The starting design was a nanobody (VHH) that had no dependable position on its target, a NIPSNAP domain-containing protein. All structures and all rises or falls in binding described here were computed, and none was checked by experiment.

Target sequence: MLTCIIRYDIDPTKRAAFEQYARNWGQCIPRNGADLIGYFSPREGSSTLAYGIYNIDDLAAYERYRASLAADPLGRENYEFAMTEKFIRAEDRTWLARVDQG

Starting nanobody: ELQLVESGGGLVQAGGSLTVSCAASGFTLSSYGMTWSRQAPGKERELVATITRRGQTAYADTVKGRFTISRDNAKNTLYLQMNSLKPEDTAMYYCAREDGIFPFNDYWGQGTQVTVSG

Modelled complex:
């Protein structure tokens, strides 16, 4: 199992748009095969740092998830929303292993 | 314009090694996440390796320990070093640039064929 952390640098004047984007992914991601842990927008400290975090079994499952998401109408609309409104200035993906807490 | 050109494929015996390359033009390779995927005839495309913008790598279980993804920023080129090759690794290999959470793989090249005999 892999945990994907997406770290976003968002336009601080467009936080509401980023939050709508995150709510839309909250509907899409689980129905397309990933275990969404959550989305997190800036609150204290940084005004531009946000995260999206989900679990997926492996890179093969991730590839199927990407294809399924691309075929989801809300996923396509949400992608176009981000491309048009440009509230995301940069993003980075990191792959982690969850540490068991027993 | 944005281009990705794969090269370095060929015929190799089982147990052998091969390095495939992906030359990028029109963008700075190190500013993006990059992937290697493969597709054998009649099978689904499989993501085999990824390297993040910050250089973190991840691999499919089927290739872990055998394949290594890397990049050369001076040459703007991505590599996949493949060791201990098996007939099951026979496929067309493609590189792609990853954009955001919605990986837009529109920048895939024509691919390079790797054939493992034996």
């Amino acid at each position: 199992m892999l945990t994907c952390i997406i770290r976003y640098d968002i336009d601080p004047t467009k936080r509401a748009a980023f939050e709508q984007y995150a709510r839309n992914w909250g509907q899409c991601i689980p129905r397309n095969g990933a275990d969404l842990i959550g989305y997190f927008s800036p609150r204290e400290g940084s005004s531009t740092l946000a995260y999206g975090i989900y679990n997926i079994d492996d890179l093969a499952a991730y590839e199927r998830y990407r294809a399924s998401l691309a075929a989801d109408p809300l996923g396509r609309e949400n992608y176009e929303f981000a491309m048009t409104e440009k509230f995301i200035r940069a993003e980075d993906r990191t792959w982690l292993a969850r540490v068991d807490q027993g | 314009e944005l281009q990705l050109v794969e090269s370095g494929g060929g015929l190799v015996q089982a147990g052998g090694s091969l390095t495939v390359s992906c030359a990028a033009s029109g963008f700075t390779l190190s500013s993006y996440g990059m992937t290697w995927s493969r597709q054998a005839p009649g099978k689904e495309r499989e993501l085999v390796a990824t390297i993040t913008r910050r250089g973190q790598t991840a691999y499919a279980d089927t290739v872990k320990g055998r394949f290594t993804i890397s990049r050369d920023n001076a040459k703007n080129t991505l590599y996949l070093q493949m060791n201990s090759l098996k007939p099951e690794d026979t496929a067309m290999y493609y590189c792609a640039r990853e954009d955001g959470i919605f990986p837009f793989n529109d920048y895939w090249g024509q691919g390079t064929q790797v054939t493992v005999s034996g």

Residues are numbered sequentially along each chain, without an antibody numbering scheme. Every substitution was in the binder, and each round was compared with the baseline, the best design up to that point.

## Round 1: A58R/G100A

A58R put a long, positive side chain in CDR2, and G100A added a methyl group in CDR3. With the starting pose uncertain, neither original residue had identifiable partners. The variant scored below the start and was dropped. It also lacked a reliable pose, so there were no contacts to explain the decline.

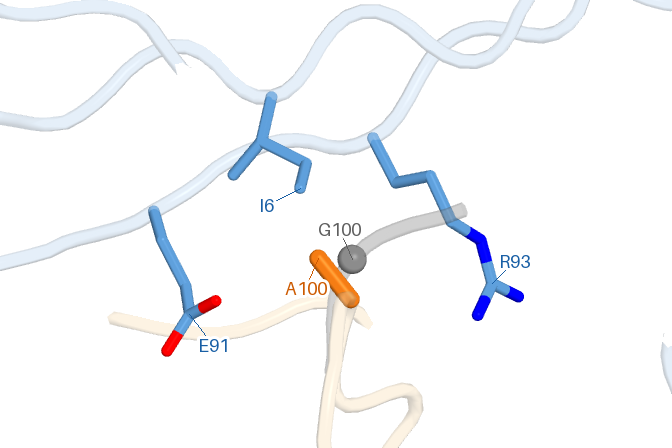
G100A near target I6, E91 and R93, with the old binder overlaid on the new pose; in close-ups the old side chain is gray, the new one orange and target residues blue. Throughout, dashed lines are the polar contacts of just the one model drawn; the text counts only contacts that most of the models share.

## Round 2: D99I/F104T

D99I/F104T removed a charge and an aromatic ring from CDR3, neither of which could be placed against the target. Predicted affinity was essentially unchanged, and the start remained the baseline. The placement was still unresolved, so the round said little about either position.

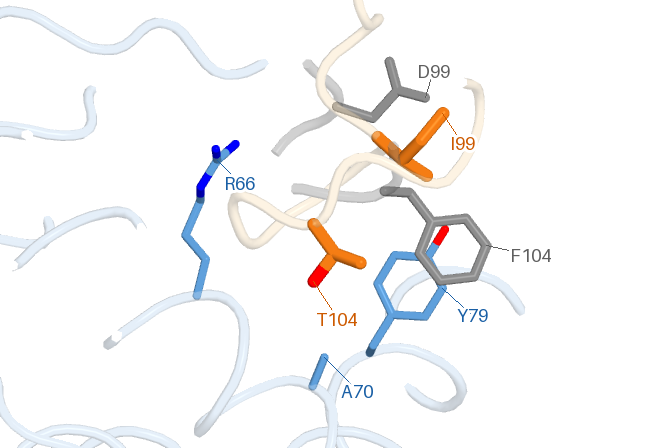
D99I and F104T with target R66, A70 and Y79.

## Round 3: G33I/R53K

G33I gave CDR1 a branched hydrophobic side chain, while R53K exchanged one positive residue for another in CDR2. Neither old residue had assignable contacts. The modelled interaction became much stronger, and this variant became the baseline.

The nanobody now had a defined pose, with I33 against target R93 and K53 hydrogen bonding to the backbone of target E91. Holding this strand from both loops may have settled the orientation, although the contributions of the two substitutions could not be separated.

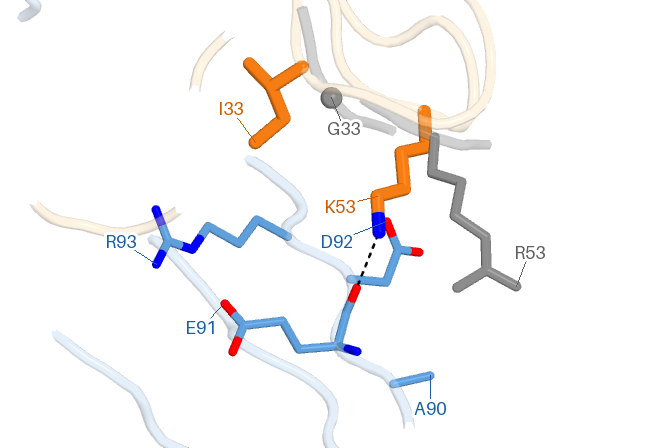
G33I and R53K beside target A90, E91, D92 and R93.

## Round 4: D106E

D106E added a methylene to a CDR3 aspartate that formed a salt bridge with target R66. The variant scored about level with the baseline and was not kept.

E106 found no consistent partner. Binder E98 and G100 also lost contacts with target R66, while binder D99 gained hydrogen bonds to target Y79 and R93. These gains and losses may have roughly cancelled.

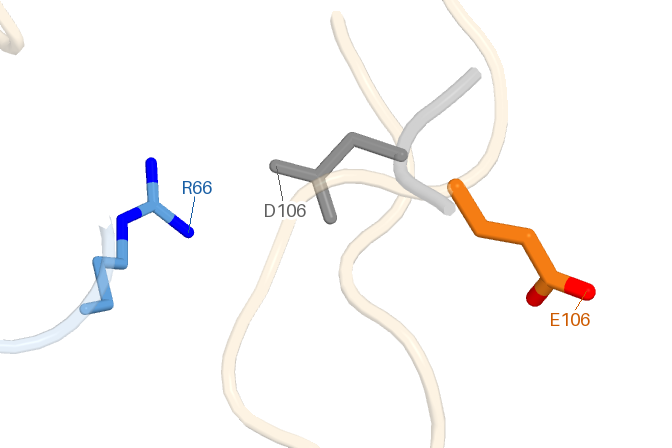
D106E and target R66.

## Round 5: Y59S/F102S

Y59S/F102S replaced two aromatic residues with serine. In CDR2, Y59 only grazed target L59, whereas F102 in CDR3 lay among target W25, L69, A70, G75, R76 and Y79. The calculation disfavored the pair, and the baseline stood.

S102 kept the backbone hydrogen bond to target R66 but packed only against target Y79, and S59 remained peripheral. Removing the phenyl ring from its helical pocket was the likelier cost.

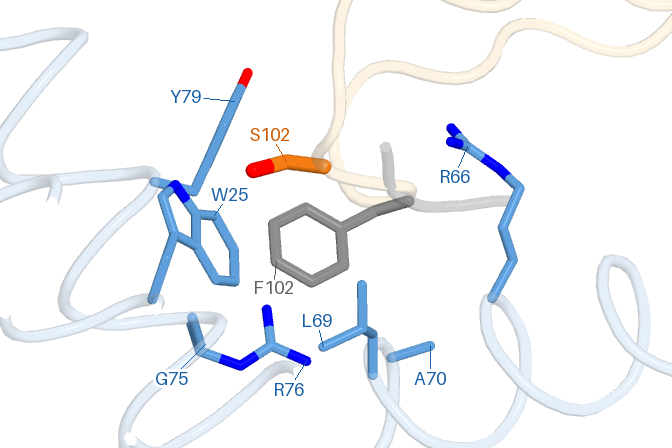
F102S among target W25, R66, L69, A70, G75, R76 and Y79.

## Round 6: F104D

F104D put a carboxylate in place of a CDR3 ring that rested on target A70. Predicted affinity increased, and the substitution was carried forward.

D104 formed a salt bridge with target R76, while nearby binder I101 shifted its packing from target L69 to Y79. Pairing with the arginine was probably worth more here than laying a large hydrophobic group on a small alanine.

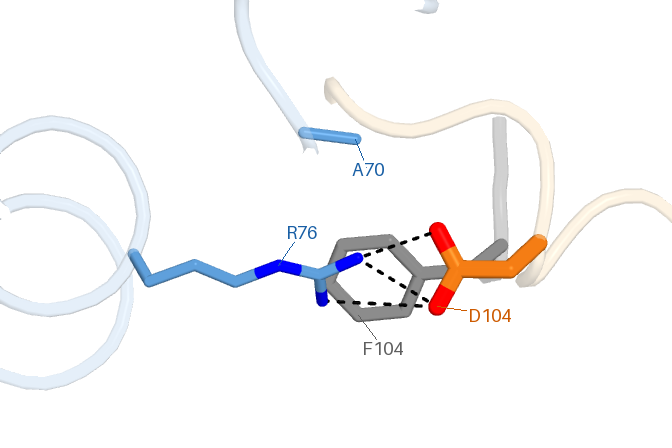
F104D with target A70 and R76.

## Round 7: Y59H/P103I

Y59H altered the residue at the edge of target L59, and P103I replaced a CDR3 proline lying against target R66 and A67. The result was inferior by the score and was set aside.

H59 still made only glancing contact. I103 retained the proline's partners and reached target E63 as well, so lost packing did not explain the result. Proline's restricted backbone may have helped to shape the loop.

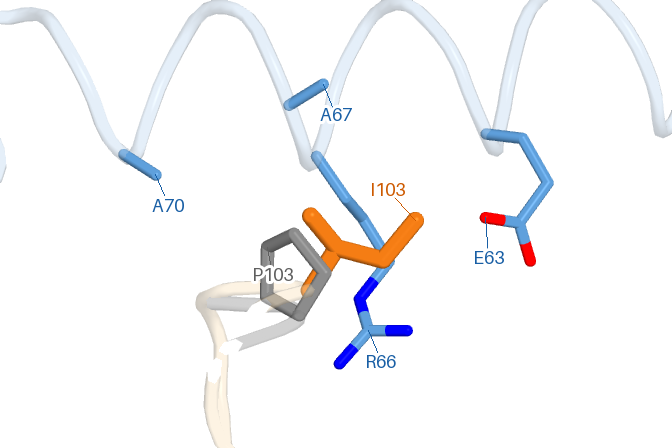
P103I beside target E63, R66, A67 and A70.

## Round 8: E98G/D106M

E98G/D106M removed two negative charges from CDR3. E98 had formed salt bridges with target R66 and R93 and a hydrogen bond with target Y62, while D106 also paired with target R66. Predicted affinity fell sharply, and neither substitution was retained.

The nanobody could no longer be placed reliably. Since the salt bridge at 106 had been lost at little cost in round 4, E98 was the stronger suspect, though this pair did not isolate it.

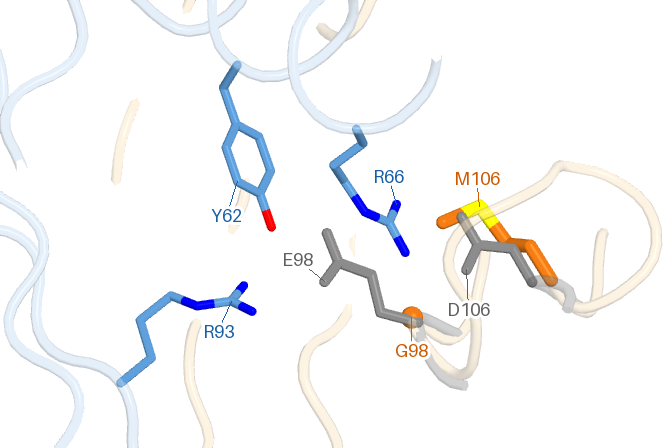
E98G and D106M with target Y62, R66 and R93, the variant overlaid on the earlier design's pose.

## Round 9: R54K/G100Q

R54K changed a CDR2 arginine that paired with target D92 while sitting near the like charge of target R7. G100Q added a side chain where the binder backbone hydrogen bonded to target R66. The variant scored far below the baseline and was discarded.

K54 still touched target D92 and remained near R7, but the salt bridge was gone. The backbone of Q100 bonded to target R93 instead of R66. Poorer charge pairing, a rearranged CDR3 backbone or both could have been responsible.

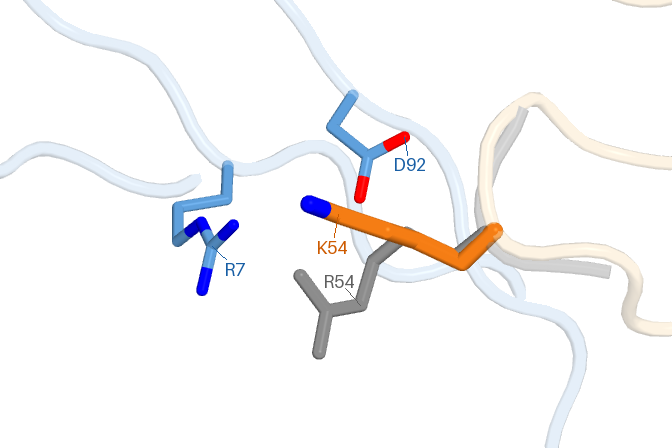
R54K with target R7 and D92.

## Round 10: F102W/P103D

F102W enlarged the ring held by target L69, A70, G75, R76 and Y79, and P103D replaced the proline on target R66 and A67. The calculation strongly disfavored this combination, leaving the baseline in place.

W102 no longer touched target L69. D103 kept the proline's neighbors but made no salt bridge with target R66. The indole may have fitted the pocket poorly, while the aspartate apparently gave up rigidity without gaining a charge pair.

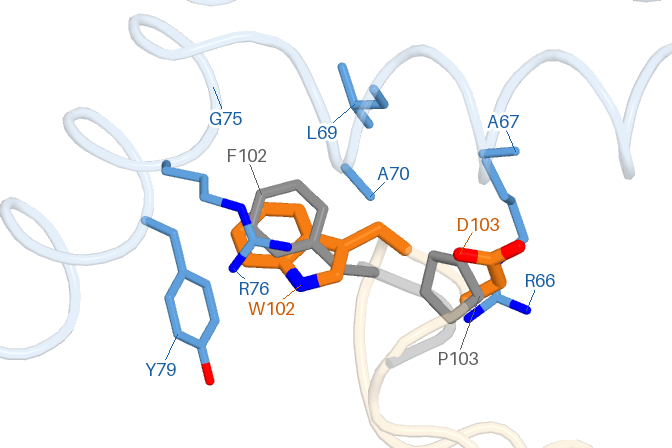
F102W and P103D among target R66, A67, L69, A70, G75, R76 and Y79.

## Round 11: Y59V/F102T

Y59V/F102T put small, branched residues in place of the tyrosine skimming target L59 and the phenylalanine in the helical pocket. The modelled interaction weakened, and the pair was dropped.

V59 remained marginal. T102 preserved the backbone bond to target R66 and packing on L69, but lost target A70, G75, R76 and Y79. Like serine, threonine seemed too small to span the site.

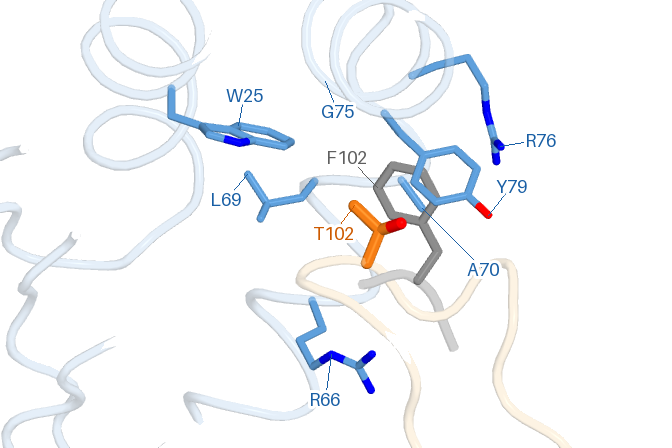
F102T with target W25, R66, L69, A70, G75, R76 and Y79.

## Round 12: T52W/R54K

T52W/R54K changed two CDR2 residues: a threonine that just brushed target R93 and W95, and the arginine paired with target D92. By the score, the variant was far inferior, and it was not kept.

W52 packed against target L2, L59 and W95, but in a shifted pose. K54 had no lasting contact, binder I33 left target R93, and framework L47 left target L59 and Y62. Accommodating the tryptophan may have displaced the nanobody, although R54K had now appeared in two large declines.

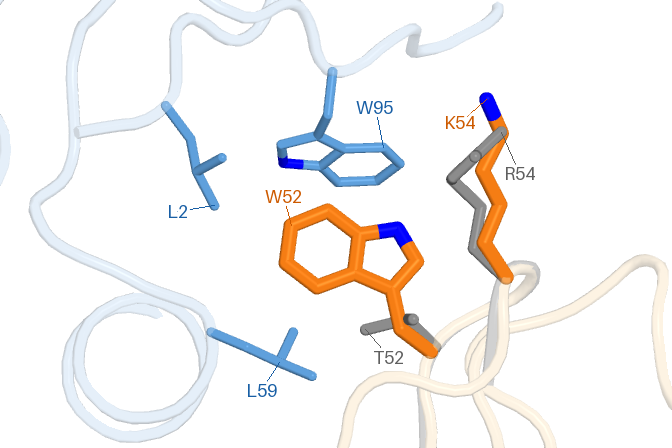
T52W and R54K with target L2, L59 and W95, the old binder overlaid on the new pose.

## Round 13: A58L

A58L enlarged a CDR2 alanine that touched target L59 and W95. The calculation showed no clear preference, so alanine stayed.

L58 kept both partners and added target L2. Meanwhile, binder T50 lost its contact with target W95, and binder Q56 moved from target T94 to W95. There appeared to be room for leucine, but its extra packing may have been offset by these adjustments.

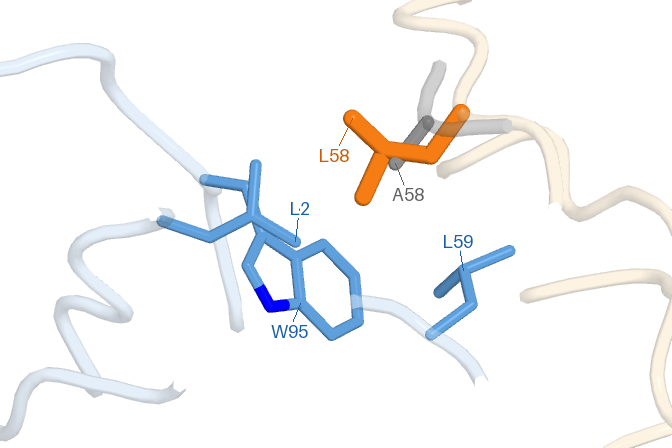
A58L beside target L2, L59 and W95.

## Round 14: E98W/G100M

E98W/G100M put bulky, uncharged residues in place of the glutamate bridging target R66 and R93 and the glycine bonded to target R66. The modelled interaction got much weaker, and the baseline was retained.

W98 lay against target Y62 and R66 without the glutamate's salt bridges or hydrogen bond. M100 touched target E91, and its backbone bond switched to target R93, as that of Q100 had. The new packing apparently could not replace the polar network.

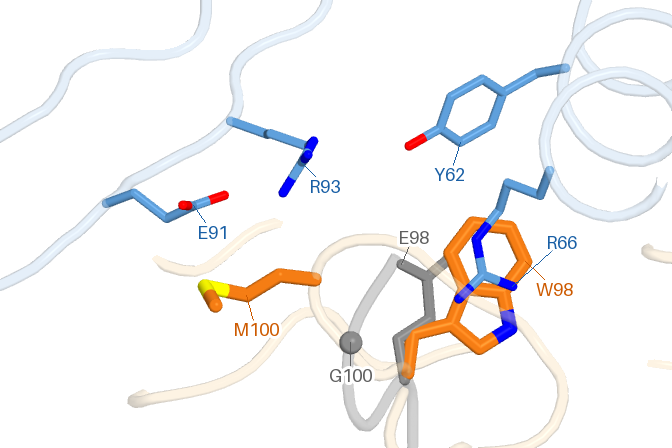
E98W and G100M with target Y62, R66, E91 and R93.

## Round 15: I101W/D104E

I101W enlarged a CDR3 residue resting on target W25 and Y79, while D104E lengthened the acid paired with target R76. This variant scored above the baseline and replaced it.

W101 kept the old contacts, including a backbone bond to target R66. It also reached target I6, I29 and L69 and hydrogen bonded to target Y21. E104 preserved the salt bridge. An indole suits a hydrophobic recess containing a polar partner, which offered a plausible explanation, but neither substitution was tested alone.

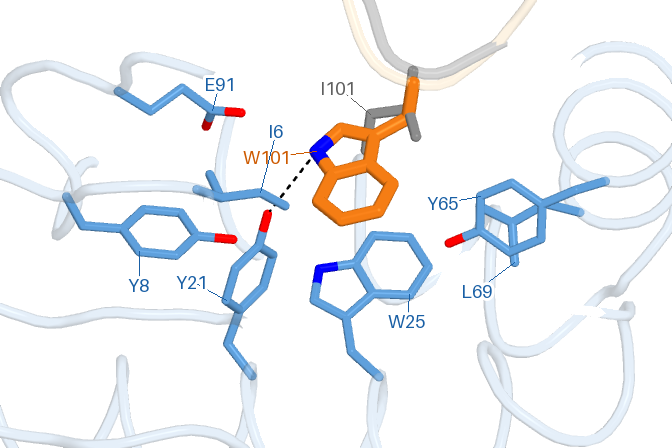
I101W among target I6, Y8, Y21, W25, Y65, L69 and E91.

## Round 16: I33W/F102H

I33W enlarged the CDR1 residue on target R93. F102H put a smaller, polar ring where phenylalanine touched target L69, A70, R76 and Y79. Predicted affinity decreased steeply, and both were discarded.

W33 packed on target R93 and W95 and hydrogen bonded to the R93 backbone. H102, however, lost target L69 and R76 along with its backbone bond to target R66. These losses pointed toward position 102, without excluding a cost from the bulk at 33.

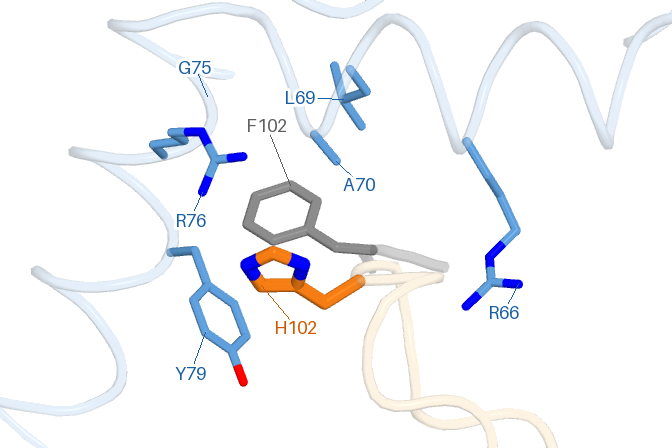
F102H with target R66, L69, A70, G75, R76 and Y79.

## Round 17: A58Q/P103Q

A58Q/P103Q introduced glutamine for the alanine now on target L2 and L59 and for the proline on target R66 and A67. The pair was heavily disfavored by the calculation and went no further.

Q58 added contact with target W95, but Q103 lost target A67 and scarcely reached R66. Nearby, binder W101 exchanged target I6 for M83. This suggested that CDR3 sat differently without its proline, though a polar residue on the hydrophobic patch at 58 could also have hurt.

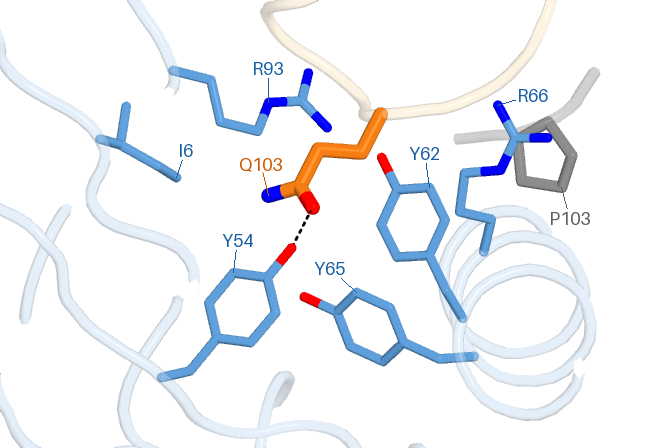
P103Q with target I6, Y54, Y62, Y65, R66 and R93, the old binder overlaid on the new pose.

## Round 18: W101P/N105H

W101P removed the indole that occupied the recess around target W25 and bonded to target Y21. N105H changed a CDR3 residue at the fringe of target Y79. Predicted affinity hardly moved, and the baseline was unchanged.

P101 retained only the backbone bond to target R66 and packing on target Y79, which H105 now also packed against. The contacts did not readily explain such tolerance. A stiffer loop or the histidine may have compensated, or the indole may have contributed less than its contacts suggested.

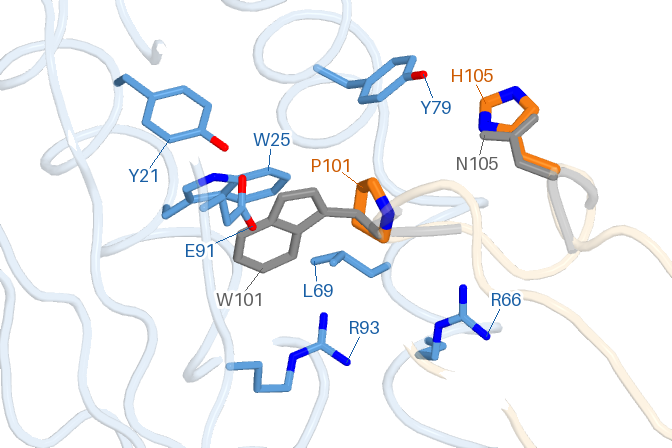
W101P and N105H with target Y21, W25, R66, L69, Y79, E91 and R93.

## Round 19: F102W

F102W, this time alone, replaced the phenylalanine that packed on target L69, A70, R76 and Y79 and bonded through its backbone to target R66. It scored far below the baseline and was rejected.

W102 lost both target L69 and the backbone bond, and binder L47, T52 and A58 each lost some packing. Here the decline belonged to a single substitution, probably because the larger ring could not seat without disturbing the rest of the interface.

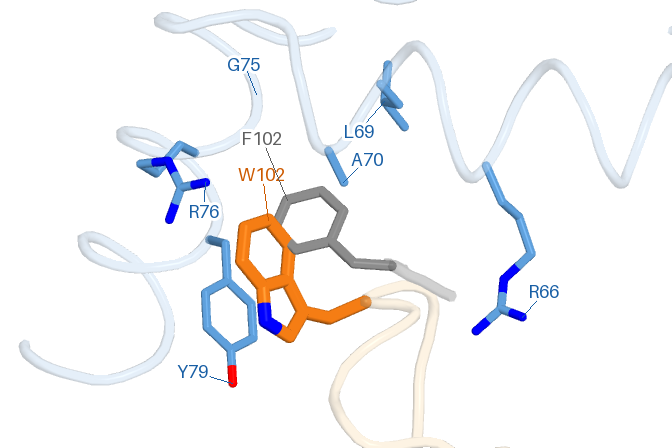
F102W among target R66, L69, A70, G75, R76 and Y79.

## The best design and what the target wants

The best design came from round 15 and was far superior to the start by the score. It carried G33I/R53K/I101W/F104E, with position 104 having passed through aspartate, and its interface was predicted with confidence.

Final nanobody: ELQLVESGGGLVQAGGSLTVSCAASGFTLSSYIMTWSRQAPGKERELVATITKRGQTAYADTVKGRFTISRDNAKNTLYLQMNSLKPEDTAMYYCAREDGWFPENDYWGQGTQVTVSG

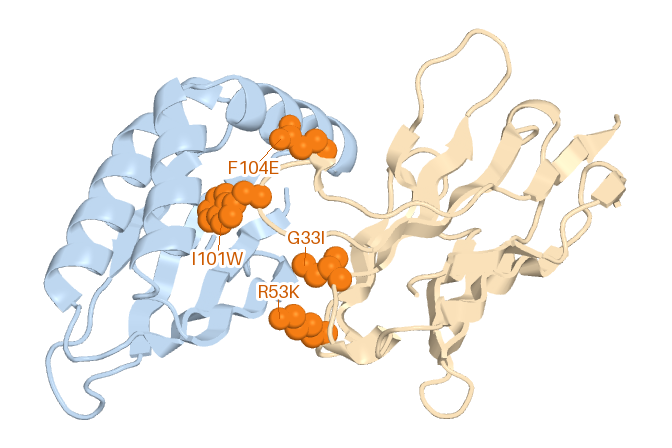
The whole final complex, with the target pale blue, the binder pale orange and side chains that differ from the start as orange spheres.

The predictions favored a CDR3 that met the target's arginines with acids: E98 between target R66 and R93, and aspartate or glutamate at 104 facing target R76. Binder D106 also paired with target R66, though that bridge appeared replaceable. In the helical pocket, they favored phenylalanine at 102 over every smaller, more polar or larger residue tried, with only tryptophan tested alone. Glycine at 100 and proline at 103 seemed to maintain the loop's shape, on evidence from paired substitutions. Tryptophan at 101 filled the neighboring recess, but proline scored similarly when accompanied by H105.

Along the target's E91 to W95 strand, the calculation favored I33 together with K53, and arginine at 54 opposite target D92. Framework L47 and CDR2 T50 and A58 covered the patch around target L59, where leucine was also tolerated at 58. The predictions argued against removing the acid at 98, resizing the ring at 102, replacing R54, G100 or P103, or crowding position 52, even when the new side chain made additional contacts of its own.